# A minibinder against gamma-glutamylcyclotransferase

The target was gamma-glutamylcyclotransferase, an enzyme of glutathione metabolism. Its site combined a largely hydrophobic surface of strands and helices with an acidic loop. The starting binder, 63 residues long, lay against it mainly through helix 1, supported by helix 2.

Target sequence: MGYWGYFVVGRAERPLAELEALAGAGDMTLRQSAPGGWQVWEFPGGDGDVGNMNDLAGQTGAPALFGYVMDSDCVVVEAAAPESGAWTTCLARTAMAGYLGAERDGLTLEDYFLEPRDAAERAVAWAAEAGCAANAGELAEVLADDPGSGPGPGAGAEAGAGGAPGLGADSGPVAENLFFRFLDRLGVVPL

Starting binder: PSAPLFLALARIHKRWGDEKQYLMALYEYFAAVEVEGPEEYDEEMEELREAAEERLEEIRAAE

This is the structural model for those sequences.
């Protein structure tokens, strides 16, 4: 079983967990700090509510976003910035399509999520408000990256032969890795 | 279908004031809850489900 939970990202001099915008969230744990007052907070759980990123961005005066990780398979992203506004996208789109039930219900990812190119454009504006010159192409690569659904790499990677109860290889933190790669490409929380 | 996904989406769009996406997500949330487990309270949820269905019909008709 993979991870379910939120990563909340923002810039502030105070702990984000103390801010009113996040008062609806339960106990959060500081996961990481980065230069410039950037913070990543973790809120484990599947049905909790971290709050609205517009509110967090308004209260901090800086860009804010969360990633909601579902079973380490995919991520819902809500992002907001004081000038460029709010938007949603996702990471690991094939897995997300499965969670959405797109084939069965006539829904598409675009009913709820910006496609990678459009999300990258919004992400560049978001990053600019953070004082970062993010590259749209690099952002689009992360947003379009679909690990575990591509053709098997015949070249350097051994298919996880064990698939058995061992949790590490088969349950690797694919979605979490994508999310932190996205933060790195935004320039706010370097790998 | 995943109930946690649609609950998260419904919360996002409700806060944005984006009625169409909110109602779409809320409808899918209730459908997923029926499959995945019992509802906590049926009366209020049923009213919300009916409102979402009505709004979705209006959206389709305006196509």
């Amino acid at each position: 079983m993979g991870y379910w939970g939120y990563f909340v990202v923002g810039r502030a001099e105070r702990p984000l967990a103390e801010l009113e915008a996040l008062a609806g969230a339960g106990d959060m744990t500081l996961r990481q700090s980065a230069p410039g007052g950037w913070q990543v907070w973790e809120f484990p759980g599947g049905d909790g509510d971290v709050g609205n990123m517009n509110d967090l961005a308004g209260q901090t005066g800086a860009p804010a976003l969360f990633g909601y990780v579902m079973d380490s398979d995919c991520v819902v992203v809500e992002a907001a910035a004081p000038e460029s506004g709010a938007w949603t996208t996702c990471l690991a789109r094939t897995a997300m399509a499965g969670y959405l039930g797109a084939e069965r219900d006539g829904l598409t990812l675009e009913d709820y999520f910006l496609e990678p190119r459009d999300a990258a454009e919004r992400a560049v504006a978001w990053a600019a408000e953070a004082g970062c010159a993010a590259n749209a192409g690099e952002l689009a690569e992360v947003l379009a990256d679909d690990p575990g659904s591509g053709p098997g790499p015949g070249a350097g990677a051994e298919a996880g032969a064990g698939g058995a109860p061992g949790l590490g290889a088969d349950s690797g933190p694919v979605a979490e890795n994508l999310f932190f790669r996205f933060l790195d490409r935004l320039g706010v929380v370097p790998l | 279908p995943s109930a946690p996904l649609f609950l998260a989406l419904a919360r996002i769009h409700k806060r944005w004031g984006d009625e169409k996406q909110y109602l779409m997500a809320l409808y899918e949330y209730f459908a997923a809850v029926e499959v995945e487990g019992p509802e906590e309270y049926d009366e209020e949820m049923e009213e919300l489900r009916e409102a979402a269905e009505e709004r979705l019909e209006e959206i389709r008709a305006a196509e």

All structures and effects described here came from a structural model and are unverified predictions.

## The N-terminus and helix 1

Carrying P to R at position 1 and S to R at position 2, the binder was predicted to form a more stable complex than the starting design. Residue 1 moved from the target's R104 to W4. R2 kept serine's contact with target Y99, added hydrogen bonds to the Y99 and L100 backbone, and formed a salt bridge with D105. The pair became the running best.

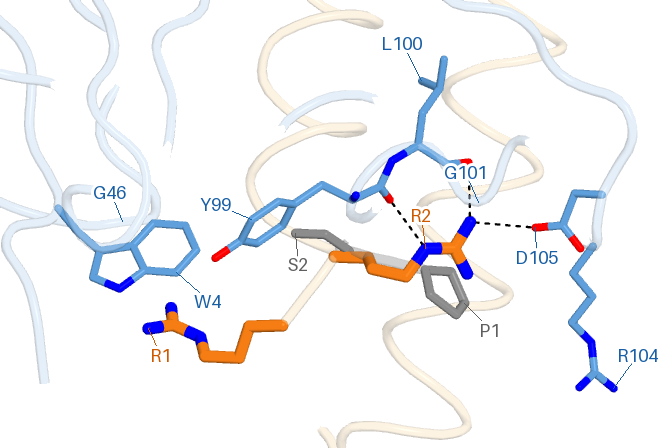
P to R at 1 and S to R at 2 near target W4, Y99 and D105, with old side chains gray, new ones orange and target residues blue. Throughout, dashed lines are the polar contacts of just the one model drawn; the text goes by what most predictions agree on, which may be fewer bonds.

For the mutant with I to R at position 12 and H to I at position 13, predicted affinity sank far below the running best. I12 had rested against target F66 and E78, and H13 against Y112. The mutant could not be placed reliably, perhaps because a long, charged arginine fitted poorly beside F66.

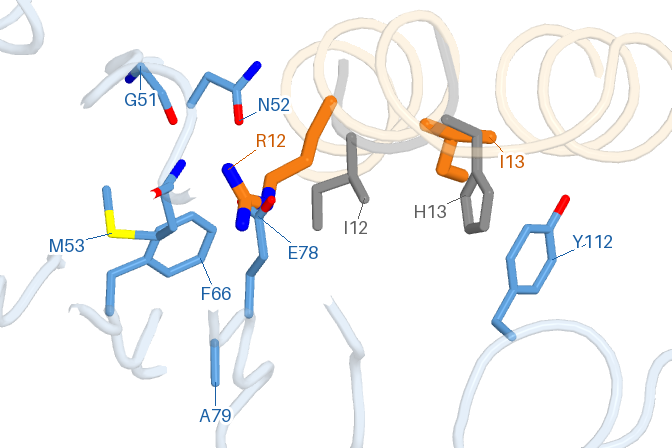
I to R at 12 and H to I at 13, overlaid on the earlier pose near target F66, E78 and Y112.

With H to Y at position 13, the binder was expected to bind about as tightly. Tyrosine kept histidine's packing on target Y112 and added hydrogen bonds to its backbone and to T88. However, binder Q21 lost its hold on Y112 and binder W16 its packing on E78, possibly cancelling the gain. The mutation was set aside.

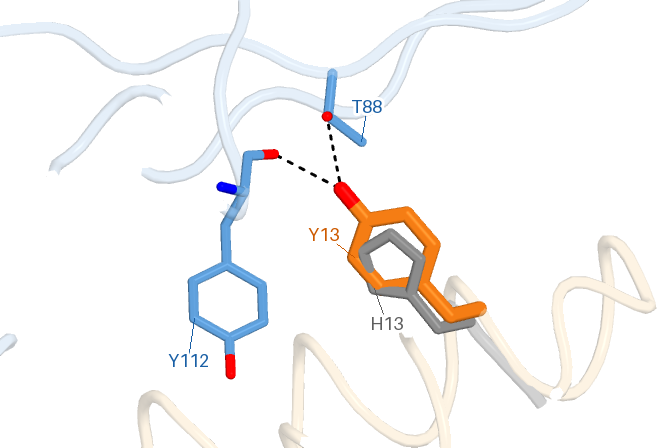
H to Y at 13 beside target T88 and Y112.

The model suggested that R to M at position 1 with R to K at position 11 left affinity lower than before. M1 only grazed the target's W4. R11 had made a salt bridge with target D49 and hydrogen bonds to the D47 and G48 backbone, whereas K11 merely touched D49. Lysine kept the charge but lacked arginine's spread of hydrogen-bond donors, which may have mattered.

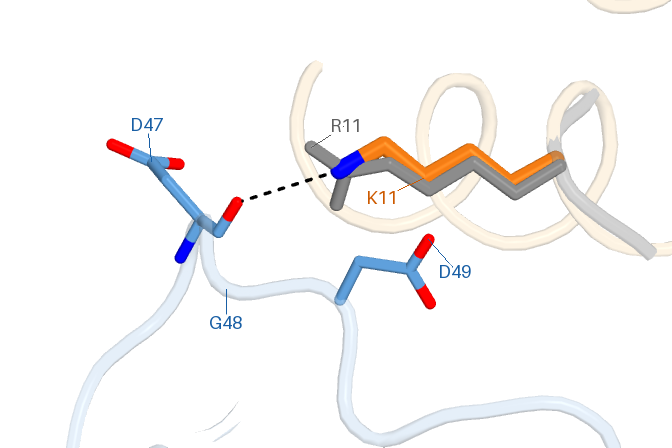
R to K at 11 beside target D47, G48 and D49.

## Helix 3 and the acidic loop

In the presence of E to K at position 53, predicted binding was enhanced. Neither side chain, on helix 3, touched the target steadily, so contacts did not explain this. A more positive binder may have suited the acidic target. This mutant became the running best.

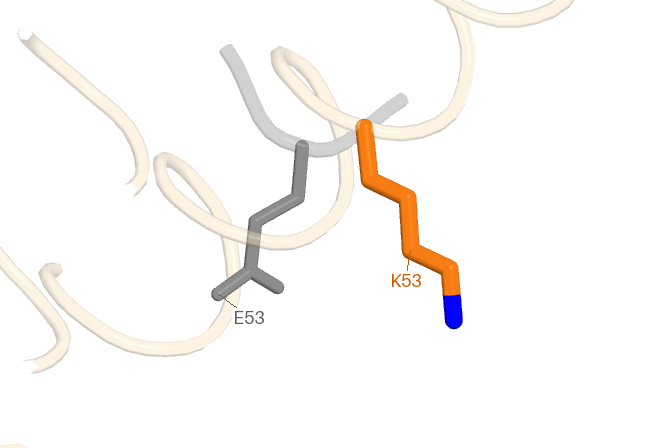
E to K at 53, with no target residue close enough to draw.

H to Y at position 13, now paired with G to R at position 37, amounted to a predicted upgrade to binding. Y13 made the same trade as before, while R37 reached from a binder loop to form a salt bridge with target D47, where glycine had made no lasting contact. Since Y13 alone had been neutral, R37 probably supplied the gain. Both were carried forward.

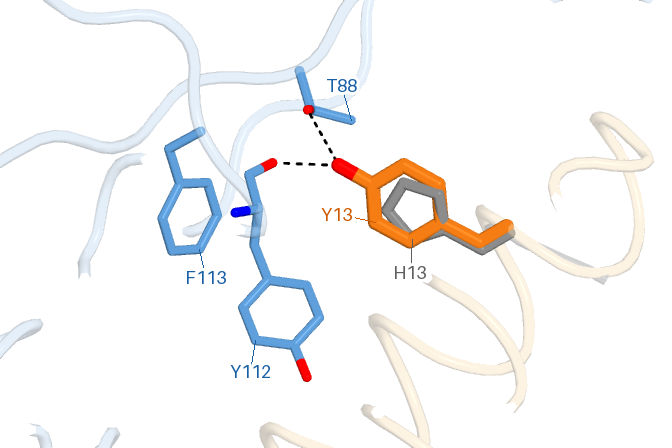
H to Y at 13 among target T88, Y112 and F113.

Carrying R to P at position 1 and R to H at position 15, the modelled complex appeared less stable than the running best. P1 still met the target's W4. The shorter, mostly uncharged H15 offered target D49 a hydrogen bond in place of a salt bridge and lost the bond to the G51 backbone. Binder R11 and R37 also lost their salt bridges, suggesting a looser grip on the whole loop.

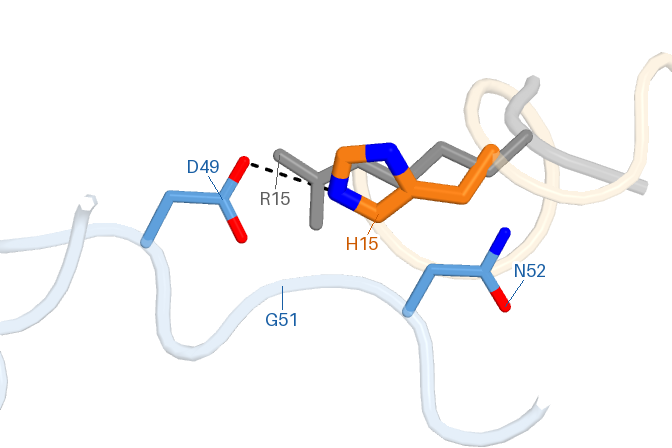
R to H at 15 beside target D49, G51 and N52.

## Helix 2 and its neighbours on helix 1

With Q to R at position 21 and M to Q at position 24, predicted affinity stayed about level with the running best. R21 hydrogen-bonded to the backbone of target D111, which glutamine had only brushed, while residue 24 shifted from D111 to Y112. This looked like an even exchange, and neither mutation was kept.

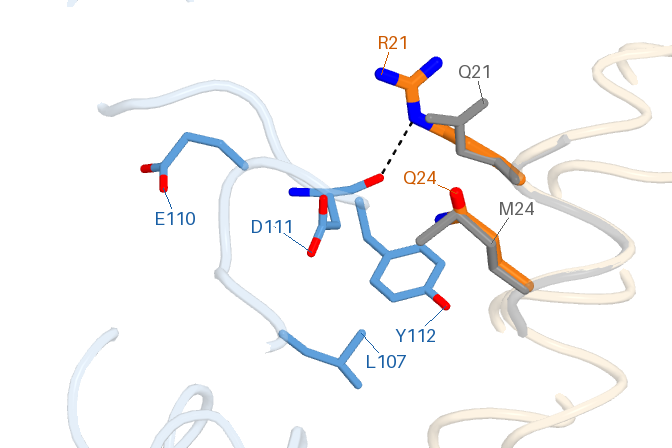
Q to R at 21 and M to Q at 24 near target D111 and Y112.

With F to A at position 6 and A to M at position 25, the binder was predicted to bind far less tightly, and no dependable pose emerged. F6 had covered target L100 and L107, and A25 had sat against Y112. Stripping a hydrophobic ring, crowding a close contact, or both could have been responsible.

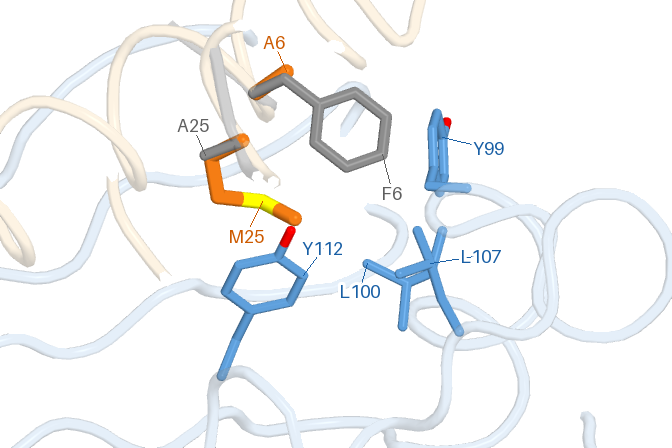
F to A at 6 and A to M at 25, overlaid on the earlier pose near target L100, L107 and Y112.

The model suggested that R to A at position 11 with A to E at position 25 left affinity far lower than before. A11 lost all of arginine's polar bonds to the acidic loop. E25 gained a salt bridge with target R104, but binder R2 lost its bridge to D105, F6 left L107 and Y13 lost its bond to T88. The new charge pair apparently could not offset these losses.

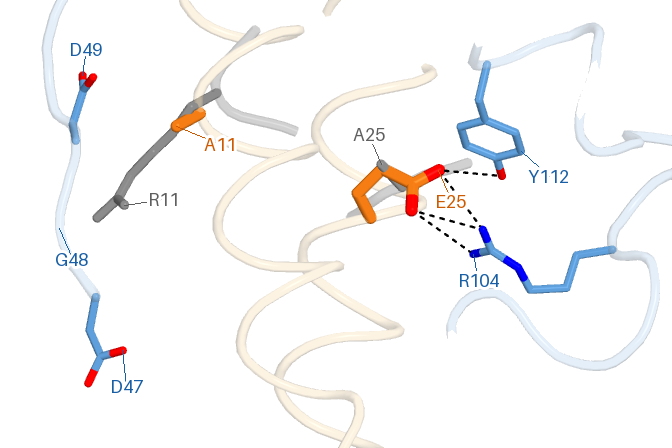
R to A at 11 and A to E at 25 with target D47, D49, R104 and Y112.

In the presence of R to Y at position 2, computed binding was diminished. Tyrosine still lay against target Y99 but gave up the backbone hydrogen bonds and the D105 salt bridge. Those bonds evidently outweighed arginine's unfavourable closeness to the target's positive R104.

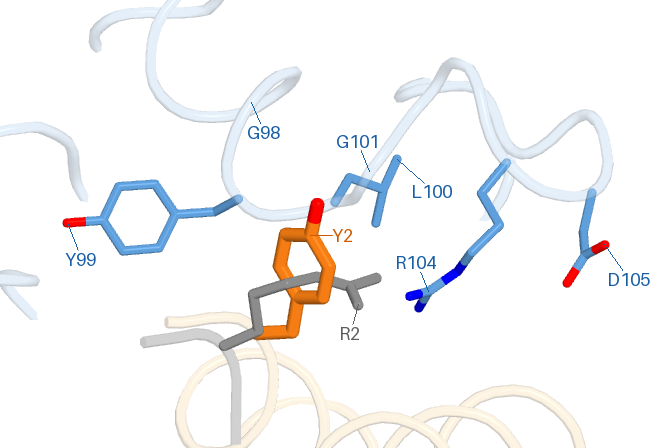
R to Y at 2 near target Y99, L100, R104 and D105.

M to F at position 24 amounted to a predicted downgrade to binding. The side chain moved from target D111 to Y112. Q24 had done likewise without a net penalty, so the rigid ring may have fitted poorly, or the accompanying R21 may have compensated in that mutant.

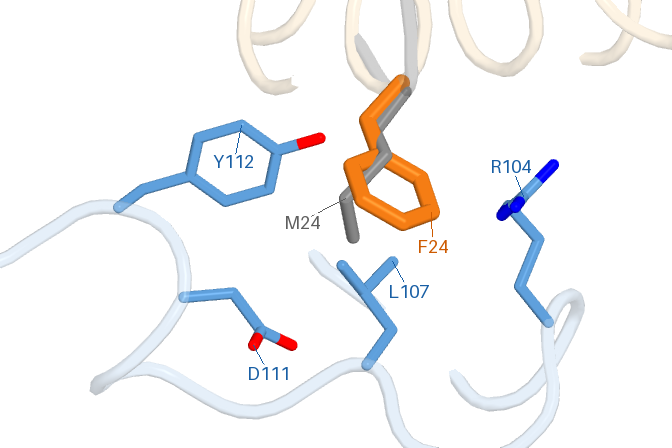
M to F at 24 near target D111 and Y112.

## The acidic residues at the edges of the site

Carrying R to L at position 15 and R to H at position 37, the modelled complex appeared less stable than the running best. L15 still touched target G51 and N52 but could not form a salt bridge with D49, and H37 lost contact with D47. Removing positive charges that faced aspartates was the likely cost.

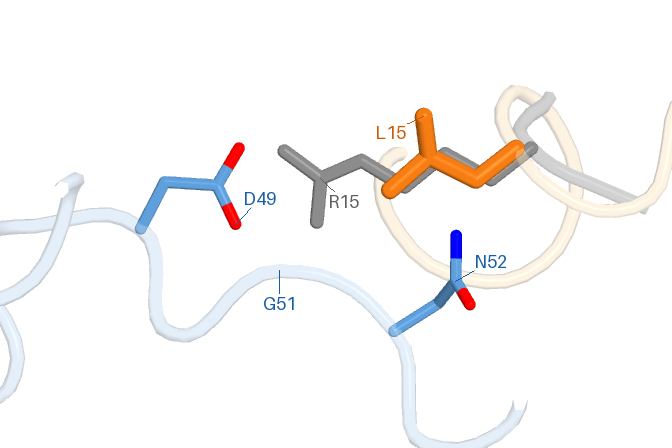
R to L at 15 beside target D49, G51 and N52.

With E to Q at position 28 and R to E at position 60, predicted affinity stayed about level with the running best. Q28 remained against target L107 and removed a negative charge near D105. Position 60 stayed clear of the target, though its new negative charge may have offset any relief. Neither mutation was kept.

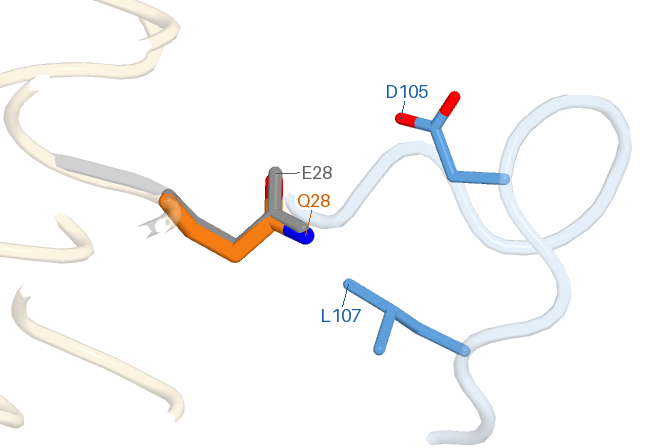
E to Q at 28 near target D105 and L107.

With A to W at position 8 and R to Y at position 11, the binder was expected to bind far less tightly. Alanine had touched only target Y68, while tryptophan also pressed against target Y6, F66 and the acidic loop. Y11 lost arginine's polar bonds, binder I12 left F66, and R37 lost its bridge to D47. The extra contacts may therefore have reflected crowding.

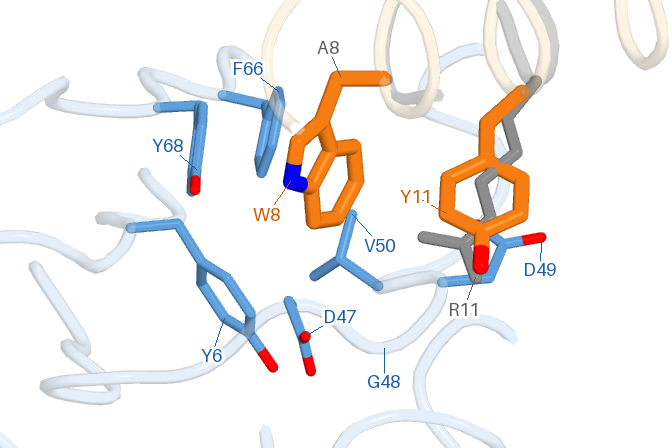
A to W at 8 and R to Y at 11 among target Y6, D47, D49, F66 and Y68.

## The resulting interface

The overall best design carried R1, R2, Y13, R37 and K53. It had a confidently modelled interface and was predicted to bind far better than the start.

Final binder: RRAPLFLALARIYKRWGDEKQYLMALYEYFAAVEVERPEEYDEEMEELREAAKERLEEIRAAE

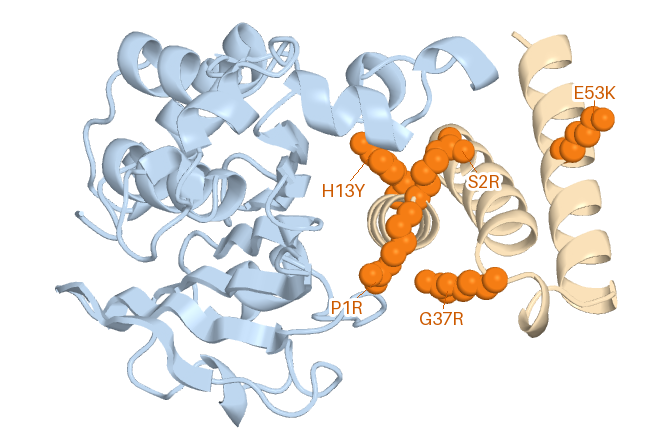
The final complex, with the target pale blue, the binder pale orange and side chains differing from the start as orange spheres.

The predictions favored a hydrophobic face on helix 1 bordered by arginines. Binder L5, F6, L9 and I12 covered target M96, L100, L107, F113 and F66, while Y13 and W16 combined packing with hydrogen bonds near T88 and E78. Arginines at binder positions 11, 15 and 37 held the target's acidic loop, and R2 paired with D105 and the nearby backbone.

The model argued against replacing those arginines, even with lysine at 11, and against phenylalanine at 24. It also favored keeping positions 8 and 25 small, 6 large and 12 nonpolar. Of all these preferences, only those at 2 and 24 came from single mutations, so the others were less certain.